# Reshaping a nanobody against polygalacturonase

The starting design is a nanobody that lays all three of its binding loops across a patch of strands on a flowering-plant polygalacturonase.

Target: MLLNILAFFWVLISLNLRPGKKRHHNIFPILFLCADSSTNVCIEDVYIESGDDLVAVKSGWDQYGIKMAQPSSNIIVRGVSGTTPTCSGVGIGSEMSGGIFNVTIEDLNVWDSAAGVRIKTDKGRGGYIANITVRHIVMERVKIPLRISTGSNDHPDERWDPKAIPIVKGISISDVICSNSTKAPRFQGIEEAPFSGLCMKNINILGLKSSAIWHCEFVSGSAGDVFPAPCPQLQNNISASSCSNI

Starting nanobody: QVQLQESGGGLVQAGGSLRLSCAASGGTFILYNMGWFRQAPGKEREFVAASGPFPDRTYYADSVRGRFTISRDNAKNTVYLEMNSLKPEDTAVYYCAASLRAGSRIRRPEYVDFWGQGTQVTVSS

Folding the sequences together gives this model.
């Protein structure tokens, strides 16, 4: 176990989670690291083999998260390696109702997984996801490398508010190498409040069929040096783009 | 399993240069941080340099910074060590190393998953 202390208010987590030898070969561990309504957290140098997101960032669920209003913020996730056949290397949300901002994810090695980086939300969540930086991501045999989408329609009870629309903005993803994925990235926002300020730079997703294209709906942003070419909503060559400070 | 094969070692006079190569096979090269360690007689194996798959993710021991340059060719599954201004204290067996751990932890030999056989570098005065 290795700990790096960055500041007085930082919580440092370093963990190596592997399935041990088991008496039964069909054990799928559900172990992961979750920063939930947490501030000044550093998760560093972790190795995880899991059936859930390897690292998750959350801040509460629907009306209860909105009322508590306790965000996750100032979070660094650095040096995550592992595999999750059914889930993601790093997941943000879908329980983001208290807000999530100022999250940095870097140096991620993910293989044999359903997704590399996934940001998830839906109507009813309220809250916000803002100022997310992701860079230096390597993926092999990941089904959907990058996913920013709705579709999280589970709720704690029947009293959730469908008018509580989340705000998602200011997400930068850069320096990605991915090979042998089966699908292109999927970015699916919300018509009432589209996801905005998405920045994609230096992304190479190799080995896709020529017919595999980015899925984009209700999103806007810019891109540079991205292969295969992203959807038109992300192809912005204007100098005053959300990518201008990368 | 990943297999690592070093080449390029030899005898050189102080102030000279050598280029080491390490070819990797048996795995997915871009998933690994690649590096070089060295071991002089009677000493523990020590870190020299490492490179992730991105050009800006390189790391050097203080004793070689400015004199050695690590690089890699992801298309050829090969990592290189350009050694310039060689000194007698650079004399050692040089080992190629590979680690699945993201980031800089490859600096520590306990995080290395695969080692090469080693190649001798001898710097004469």
């Amino acid at each position: 176990m290795l700990l790096n202390i960055l500041a007085f208010f930082w919580v440092l987590i370093s963990l190596n989670l592997r399935p041990g030898k088991k008496r039964h070969h069909n054990i799928f561990p559900i172990l992961f690291l979750c920063a939930d309504s947490s501030t000044n957290v550093c998760i560093e140098d972790v190795y995880i083999e899991s059936g859930d997101d390897l690292v998750a960032v959350k801040s509460g669920w629907d009306q209860y998260g909105i009322k508590m209003a306790q965000p996750s913020s100032n979070i660094i996730v650095r040096g995550v390696s592992g595999t999750t056949p059914t889930c993601s290397g790093v997941g943000i949300g879908s329980e983001m109702s208290g807000g999530i901002f100022n999250v940095t994810i870097e140096d991620l090695n993910v293989w044999d997984s359903a997704a590399g980086v996934r940001i998830k939300t839906d109507k009813g969540r309220g809250g916000y996801i803002a100022n997310i930086t992701v860079r230096h991501i390597v993926m092999e045999r990941v089904k959907i490398p990058l996913r920013i989408s709705t579709g999280s329609n589970d709720h704690p009870d029947e009293r959730w508010d469908p008018k509580a629309i989340p705000i998602v903005k200011g997400i930068s993803i850069s320096d990605v190498i991915c090979s042998n994925s089966t699908k292109a990235p999927r970015f699916q926002g919300i018509e009432e409040a589209p996801f905005s300020g998405l920045c994609m730079k230096n992304i190479n997703i190799l080995g896709l069929k020529s017919s595999a294209i980015w899925h984009c709906e209700f999103v806007s942003g810019s891109a540079g040096d991205v292969f295969p070419a992203p959807c038109p909503q992300l192809q912005n060559n204007i100098s005053a783009s959300s990518c201008s400070n990368i | 399993q990943v297999q690592l094969q070093e080449s390029g070692g030899g005898l050189v006079q102080a102030g000279g240069s050598l280029r080491l190569s390490c070819a990797a096979s048996g795995g997915t090269f871009i998933l690994y941080n690649m590096g070089w360690f060295r071991q002089a007689p009677g000493k523990e194996r020590e870190f020299v340099a490492a490179s992730g798959p991105f050009p800006d993710r390189t790391y050097y021991a203080d004793s070689v910074r400015g004199r050695f340059t690590i690089s890699r060719d992801n298309a050829k599954n090969t990592v290189y060590l350009e050694m310039n201004s060689l000194k007698p204290e650079d004399t050692a067996v040089y080992y190629c190393a590979a680690s699945l751990r993201a980031g800089s932890r490859i600096r520590r030999p306990e995080y290395v998953d695969f080692w090469g056989q080693g190649t001798q570098v001898t710097v004469s005065s």

Residues are numbered sequentially along each chain, not by an antibody scheme. CDR1 rests against the target's Trp111, Val138, Glu140 and Ile177. CDR2 sets Phe54 against that same valine and isoleucine, while its Asp56 and Arg57 form salt bridges with target Arg135 and Asp107. CDR3 hydrogen-bonds to target Ser81 and Asn109 and reaches Asp45.

All structures and outcomes here come from computation, not measurement. Each candidate is built from the best design so far, the baseline.

## 1. p.Leu31Ile and p.Leu100Phe

Both leucines touch target Trp111 and make backbone hydrogen bonds to Asn109. Modelled against the target, this candidate shows about the same affinity, so the baseline stays.

The binder shifts: Phe100 reaches target Val138, Met139 and Glu140, while Ile31 loses Asn109 and Trp111. The gains and losses may cancel.

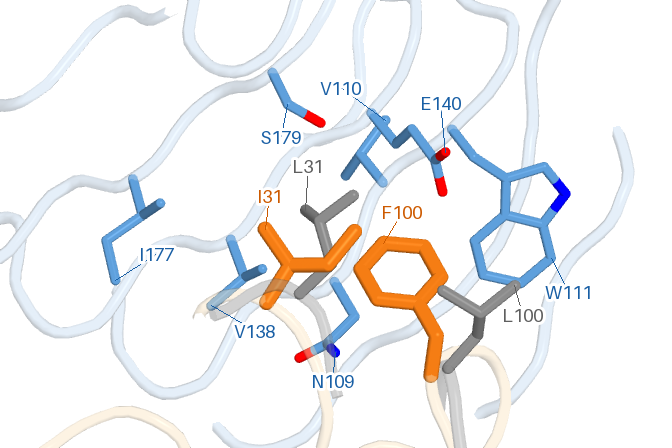
Replacements p.Leu31Ile and p.Leu100Phe near target Trp111, Val138 and Glu140, with old side chains gray, new ones orange and target residues blue. Here and below, any dashes link polar atoms that lie close in one sampled model; the text goes by what most predictions agree on, which may be fewer bonds.

## 2. p.Pro53Trp and p.Leu100Asn

Pro53 rests on target Val138, while Leu100 contacts Ser81, Asn109 and Trp111. After these replacements, the binder is predicted to gain affinity and becomes the baseline.

Trp53 lies against target Ile177, Asn100 keeps Asn109 and Trp111, and binder Leu31 now also meets Val138 and Met139. Better hydrophobic packing may explain the gain, though neither replacement can be credited alone.

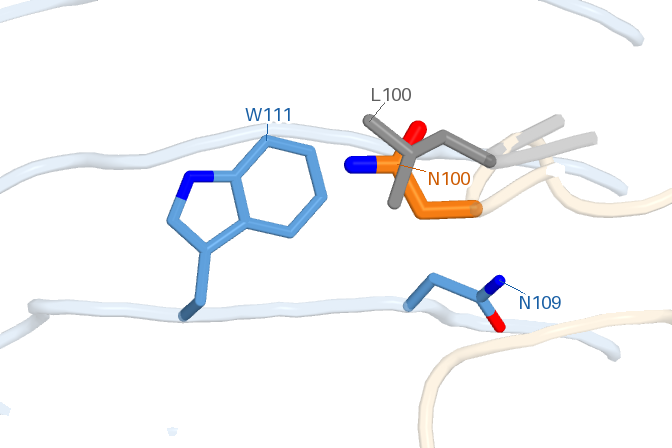
Replacement p.Leu100Asn beside target Asn109 and Trp111.

## 3. p.Arg101Gly and p.Ala102Thr

Arg101 leans on target Tyr47, and Ala102 sits against Gly79, Ser81 and Asn109. Carrying these replacements, the binder forms a far weaker predicted interaction than the baseline.

No reliable binding position emerges. Glycine may loosen the loop, or branched threonine may crowd the target.

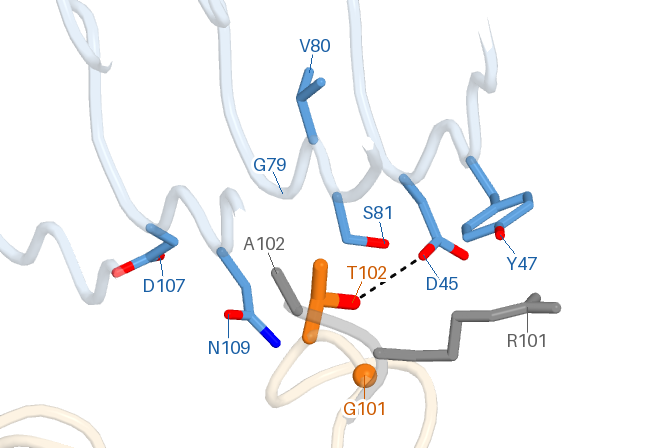
Replacements p.Arg101Gly and p.Ala102Thr near target Tyr47, Gly79 and Ser81.

## 4. p.Asn100Gly and p.Ser104Pro

Asn100 contacts target Asn109 and Trp111, and Ser104 hydrogen-bonds to Asp45. This candidate shows a large loss in computed affinity.

Gly100 only grazes its former partners, and Pro104 makes no lasting contact. Removing both polar side chains and changing the backbone's flexibility probably unsettles CDR3.

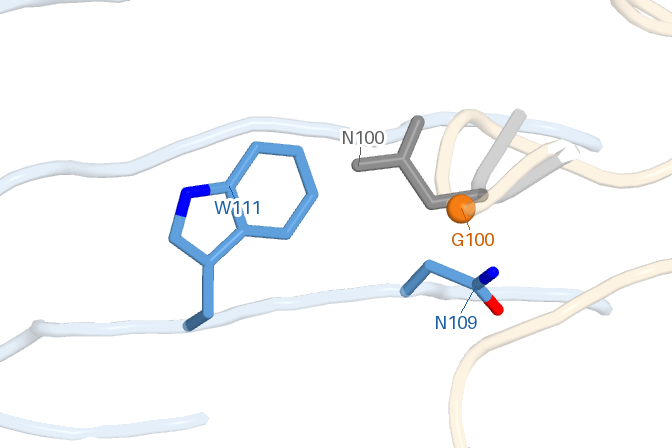
Replacement p.Asn100Gly beside target Asn109 and Trp111.

## 5. p.Ile30Thr and p.Arg57Ala

Ile30 covers target Val138 and Ile177, while Arg57 pairs with Asp107 and touches His136. After the replacements, affinity is expected to fall below the baseline's.

The binder shifts, Thr30 loses its hold, and Ala57 keeps only target His136. New salt bridges from Arg105 to target Glu44 and Asp45 apparently cannot compensate.

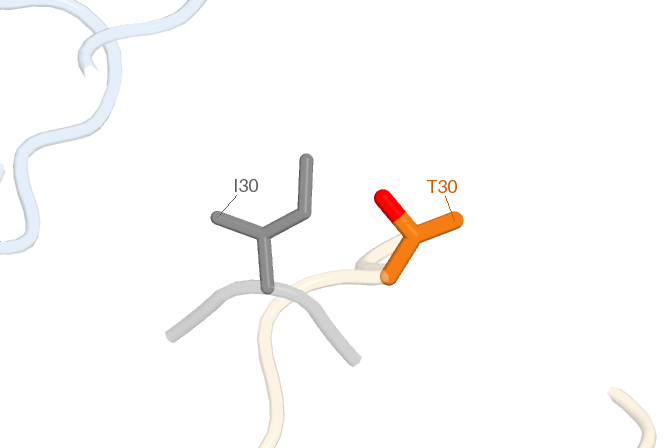
Replacement p.Ile30Thr, with no target residue near enough to draw.

## 6. p.Leu31Tyr and p.Arg57Glu

Leu31 nestles among target Asn109, Trp111, Val138, Met139 and Glu140, and Arg57 pairs with Asp107. With tyrosine and glutamate, the modelled interaction is far weaker.

The binder cannot be placed with confidence. Glu57 would likely repel target Asp107, and tyrosine may be too large for the leucine's niche.

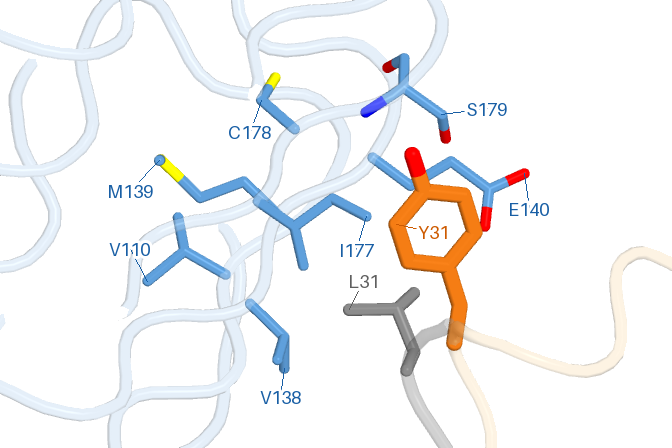
Replacement p.Leu31Tyr, overlaid on the baseline pose, near target Val138, Met139 and Glu140.

## 7. p.Phe54Pro and p.Ala102Trp

Phe54 spreads over target His136, Val138 and Asp175 through Ile177, while Ala102 tucks against Gly79 and Asn109. This candidate's predicted affinity drops sharply.

No dependable arrangement is found. Proline removes a broad aromatic surface, and tryptophan probably overfills the alanine's space.

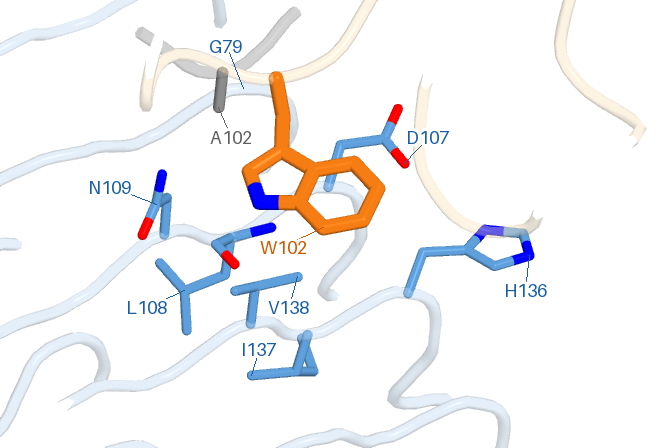
Replacement p.Ala102Trp near target Gly79, Asp107 and Asn109.

## 8. p.Leu31His and p.Arg57Leu

Leu31 occupies the niche by target Trp111 and Val138, and Arg57 bridges to Asp107. After these replacements, the binder is predicted to lose much of its affinity.

His31 keeps only target Trp111, and Leu57 touches Asp107 without a complementary charge. The binder moves, taking Ile30 and Trp53 off target Ile177, which suggests that one or both old residues anchor it.

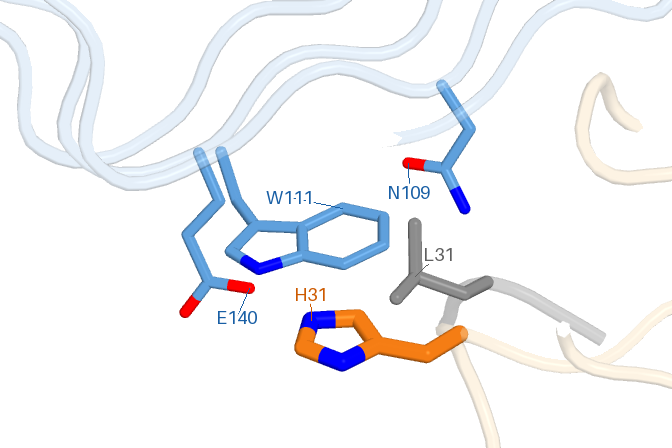
Replacement p.Leu31His near target Asn109, Trp111 and Glu140.

## 9. p.Ile30Val and p.Leu31Ile

Ile30 touches target Val138 and Ile177, next to the niche holding binder Leu31. Carrying both replacements, the binder forms a stronger predicted interaction and becomes the baseline.

Val30 keeps target Ile177, and Ile31 retains most of the leucine's contacts. No new contact explains the gain, though these branched hydrophobic residues may simply fit better together.

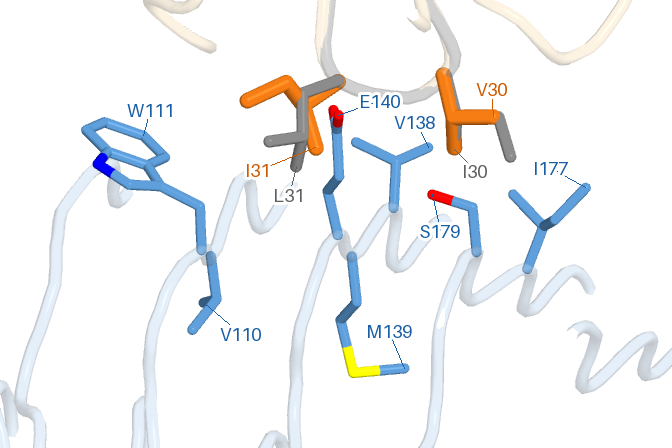
Replacements p.Ile30Val and p.Leu31Ile near target Trp111, Val138 and Ile177.

## 10. p.Arg57Trp and p.Asn100Gln

Arg57 pairs with target Asp107, and Asn100 meets Asn109 and Trp111. Modelled against the target, this candidate shows a large loss in affinity.

Its placement is uncertain. Tryptophan cannot supply the salt bridge, and the longer glutamine may fit poorly.

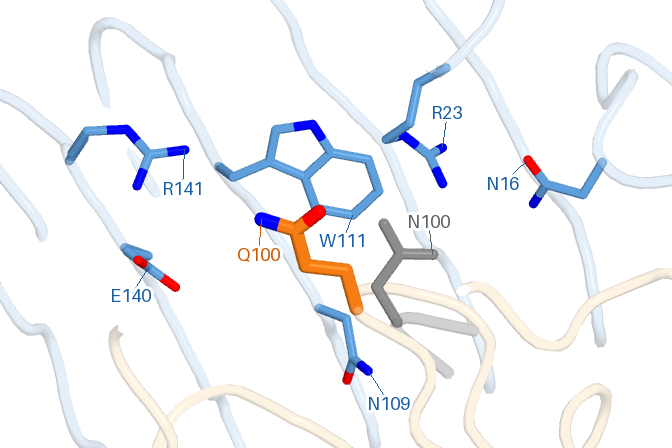
Replacement p.Asn100Gln, overlaid on the baseline pose, near target Asn109, Trp111 and Glu140.

## 11. p.Thr28Asn and p.Ser99Thr

Thr28 touches target Glu140, while Ser99 has no consistent target partner. After these replacements, predicted affinity rises, and both are carried forward.

Asn28 keeps target Glu140 and hydrogen-bonds to Ser179, while binder Gly103 gains a backbone hydrogen bond to target Asp107. These bonds plausibly help. Thr99 still makes no lasting contact, but could shape the loop.

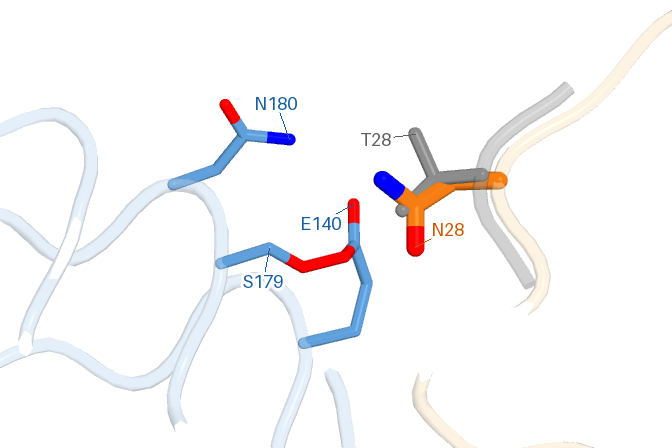
Replacement p.Thr28Asn near target Glu140, Ser179 and Asn180.

## 12. p.Trp53Pro and p.Arg105Lys

Trp53 lies on target Ile177, while Arg105 touches Tyr47 and hydrogen-bonds to the Asp45 backbone. With these replacements, the computed interaction is far weaker than the baseline's.

Pro53 returns to target Val138, and Lys105 keeps Asp45 but loses Tyr47. Binder Ile31 also loses target Asn109, Trp111 and Met139. Alongside candidate 2, this suggests that Trp53 helps seat CDR1, although neither candidate isolates it.

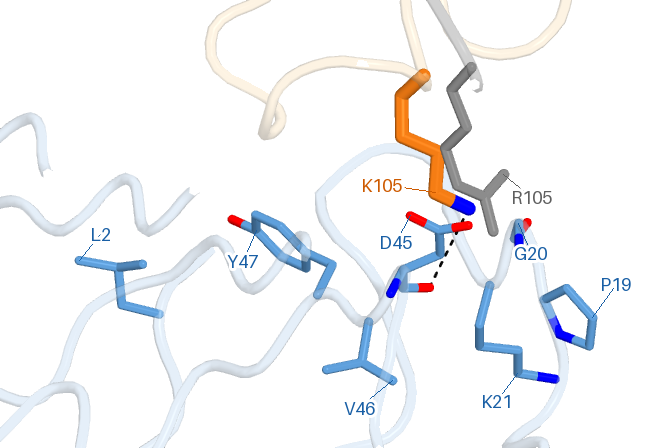
Replacement p.Arg105Lys near target Asp45, Val46 and Tyr47.

## 13. p.Gly103Arg and p.Ser104Lys

Gly103 and Ser104 hydrogen-bond to target Asp107 and Asp45, respectively. This candidate shows a steep loss in predicted affinity.

No trustworthy pose results. Positive charges might seem to suit those aspartates, but long side chains may disrupt the loop's close approach.

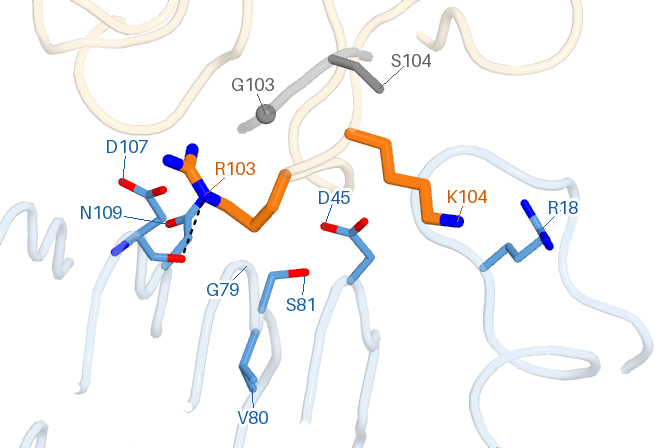
Replacements p.Gly103Arg and p.Ser104Lys near target Asp45 and Asp107.

## 14. p.Arg57Met and p.Gly103Leu

Arg57 and Gly103 both engage target Asp107. After the replacements, the binder is expected to bind far more weakly.

Met57 keeps only target His136, Leu103 finds no stable partner, and Ser104 loses its backbone bond to target Asp45. Abandoning the target's Asp107 is a likely cause.

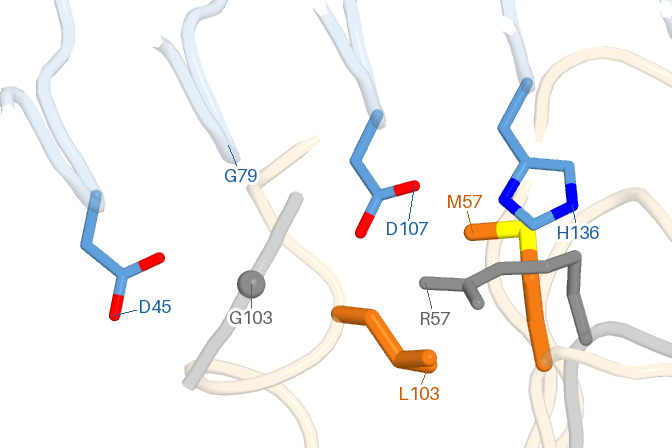
Replacements p.Arg57Met and p.Gly103Leu near target Asp45, Asp107 and His136.

## 15. p.Tyr59Phe and p.Ala102Leu

Tyr59 only brushes target Asp107, while Ala102 contacts Gly79, Ser81, Asp107 and Asn109. Carrying these replacements, the binder forms a weaker predicted interaction.

Leu102 additionally reaches target Leu108, but Phe59 has no steady partner and Gly103 loses its bond to target Asp107. The extra bulk may displace the neighbouring backbone.

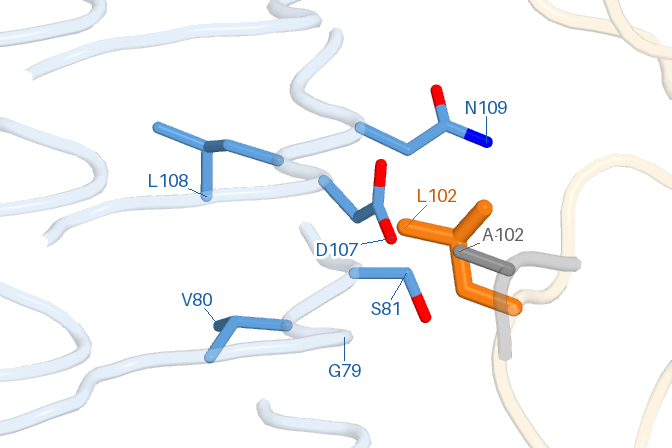
Replacement p.Ala102Leu near target Gly79, Asp107 and Leu108.

## 16. p.Val30Asp and p.Arg101Gln

Val30 touches target Ile177, while Arg101 meets Tyr47 and makes a backbone hydrogen bond to Asn109. This candidate shows a large loss in modelled affinity.

Asp30 hydrogen-bonds to target Ser179 but leaves Ile177 and sits near Glu140, which probably repels it. Gln101 keeps only target Tyr47, and Gly103 loses its bond to Asp107.

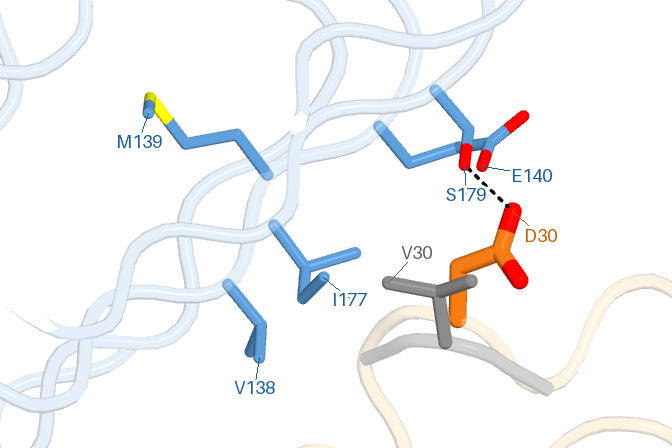
Replacement p.Val30Asp near target Glu140, Ile177 and Ser179.

## The final design

Candidate 11 is the best overall, with a confidently modelled interface and far better predicted binding than the start. It carries p.Thr28Asn, p.Ile30Val, p.Leu31Ile, p.Pro53Trp, p.Ser99Thr and p.Leu100Asn.

Final nanobody: QVQLQESGGGLVQAGGSLRLSCAASGGNFVIYNMGWFRQAPGKEREFVAASGWFPDRTYYADSVRGRFTISRDNAKNTVYLEMNSLKPEDTAVYYCAATNRAGSRIRRPEYVDFWGQGTQVTVSS

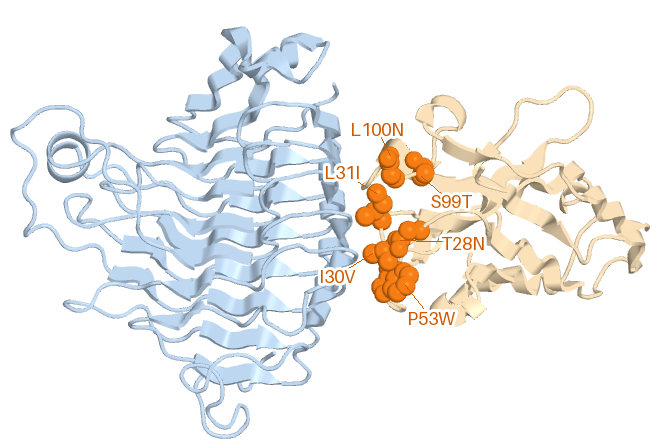
The final complex, with the target pale blue, the binder pale orange and side chains changed from the start as orange spheres.

## What this target wants

Because the replacements come in pairs, preferences at single positions are inferences. The predictions favor hydrophobic cover over target Trp111, Val138 and Ile177, supplied by aliphatic residues at binder positions 30 and 31 and aromatic ones at 53 and 54.

Around that patch, they favor matched polar partners: Asn28 for target Ser179, Asp56 for target Arg135, and especially Arg57 for target Asp107. Every candidate lacking that arginine fares worse. In CDR3, they favor Asn100 by target Trp111, arginines at 101 and 105 by target Tyr47, and small Ala102, Gly103 and Ser104, which appear to let the backbone approach and hydrogen-bond.

The predictions argue against bulk at binder positions 102 to 104, glycine at 100 or 101, polar residues at 30 or 31, and new negative charges facing target Asp107 or Glu140.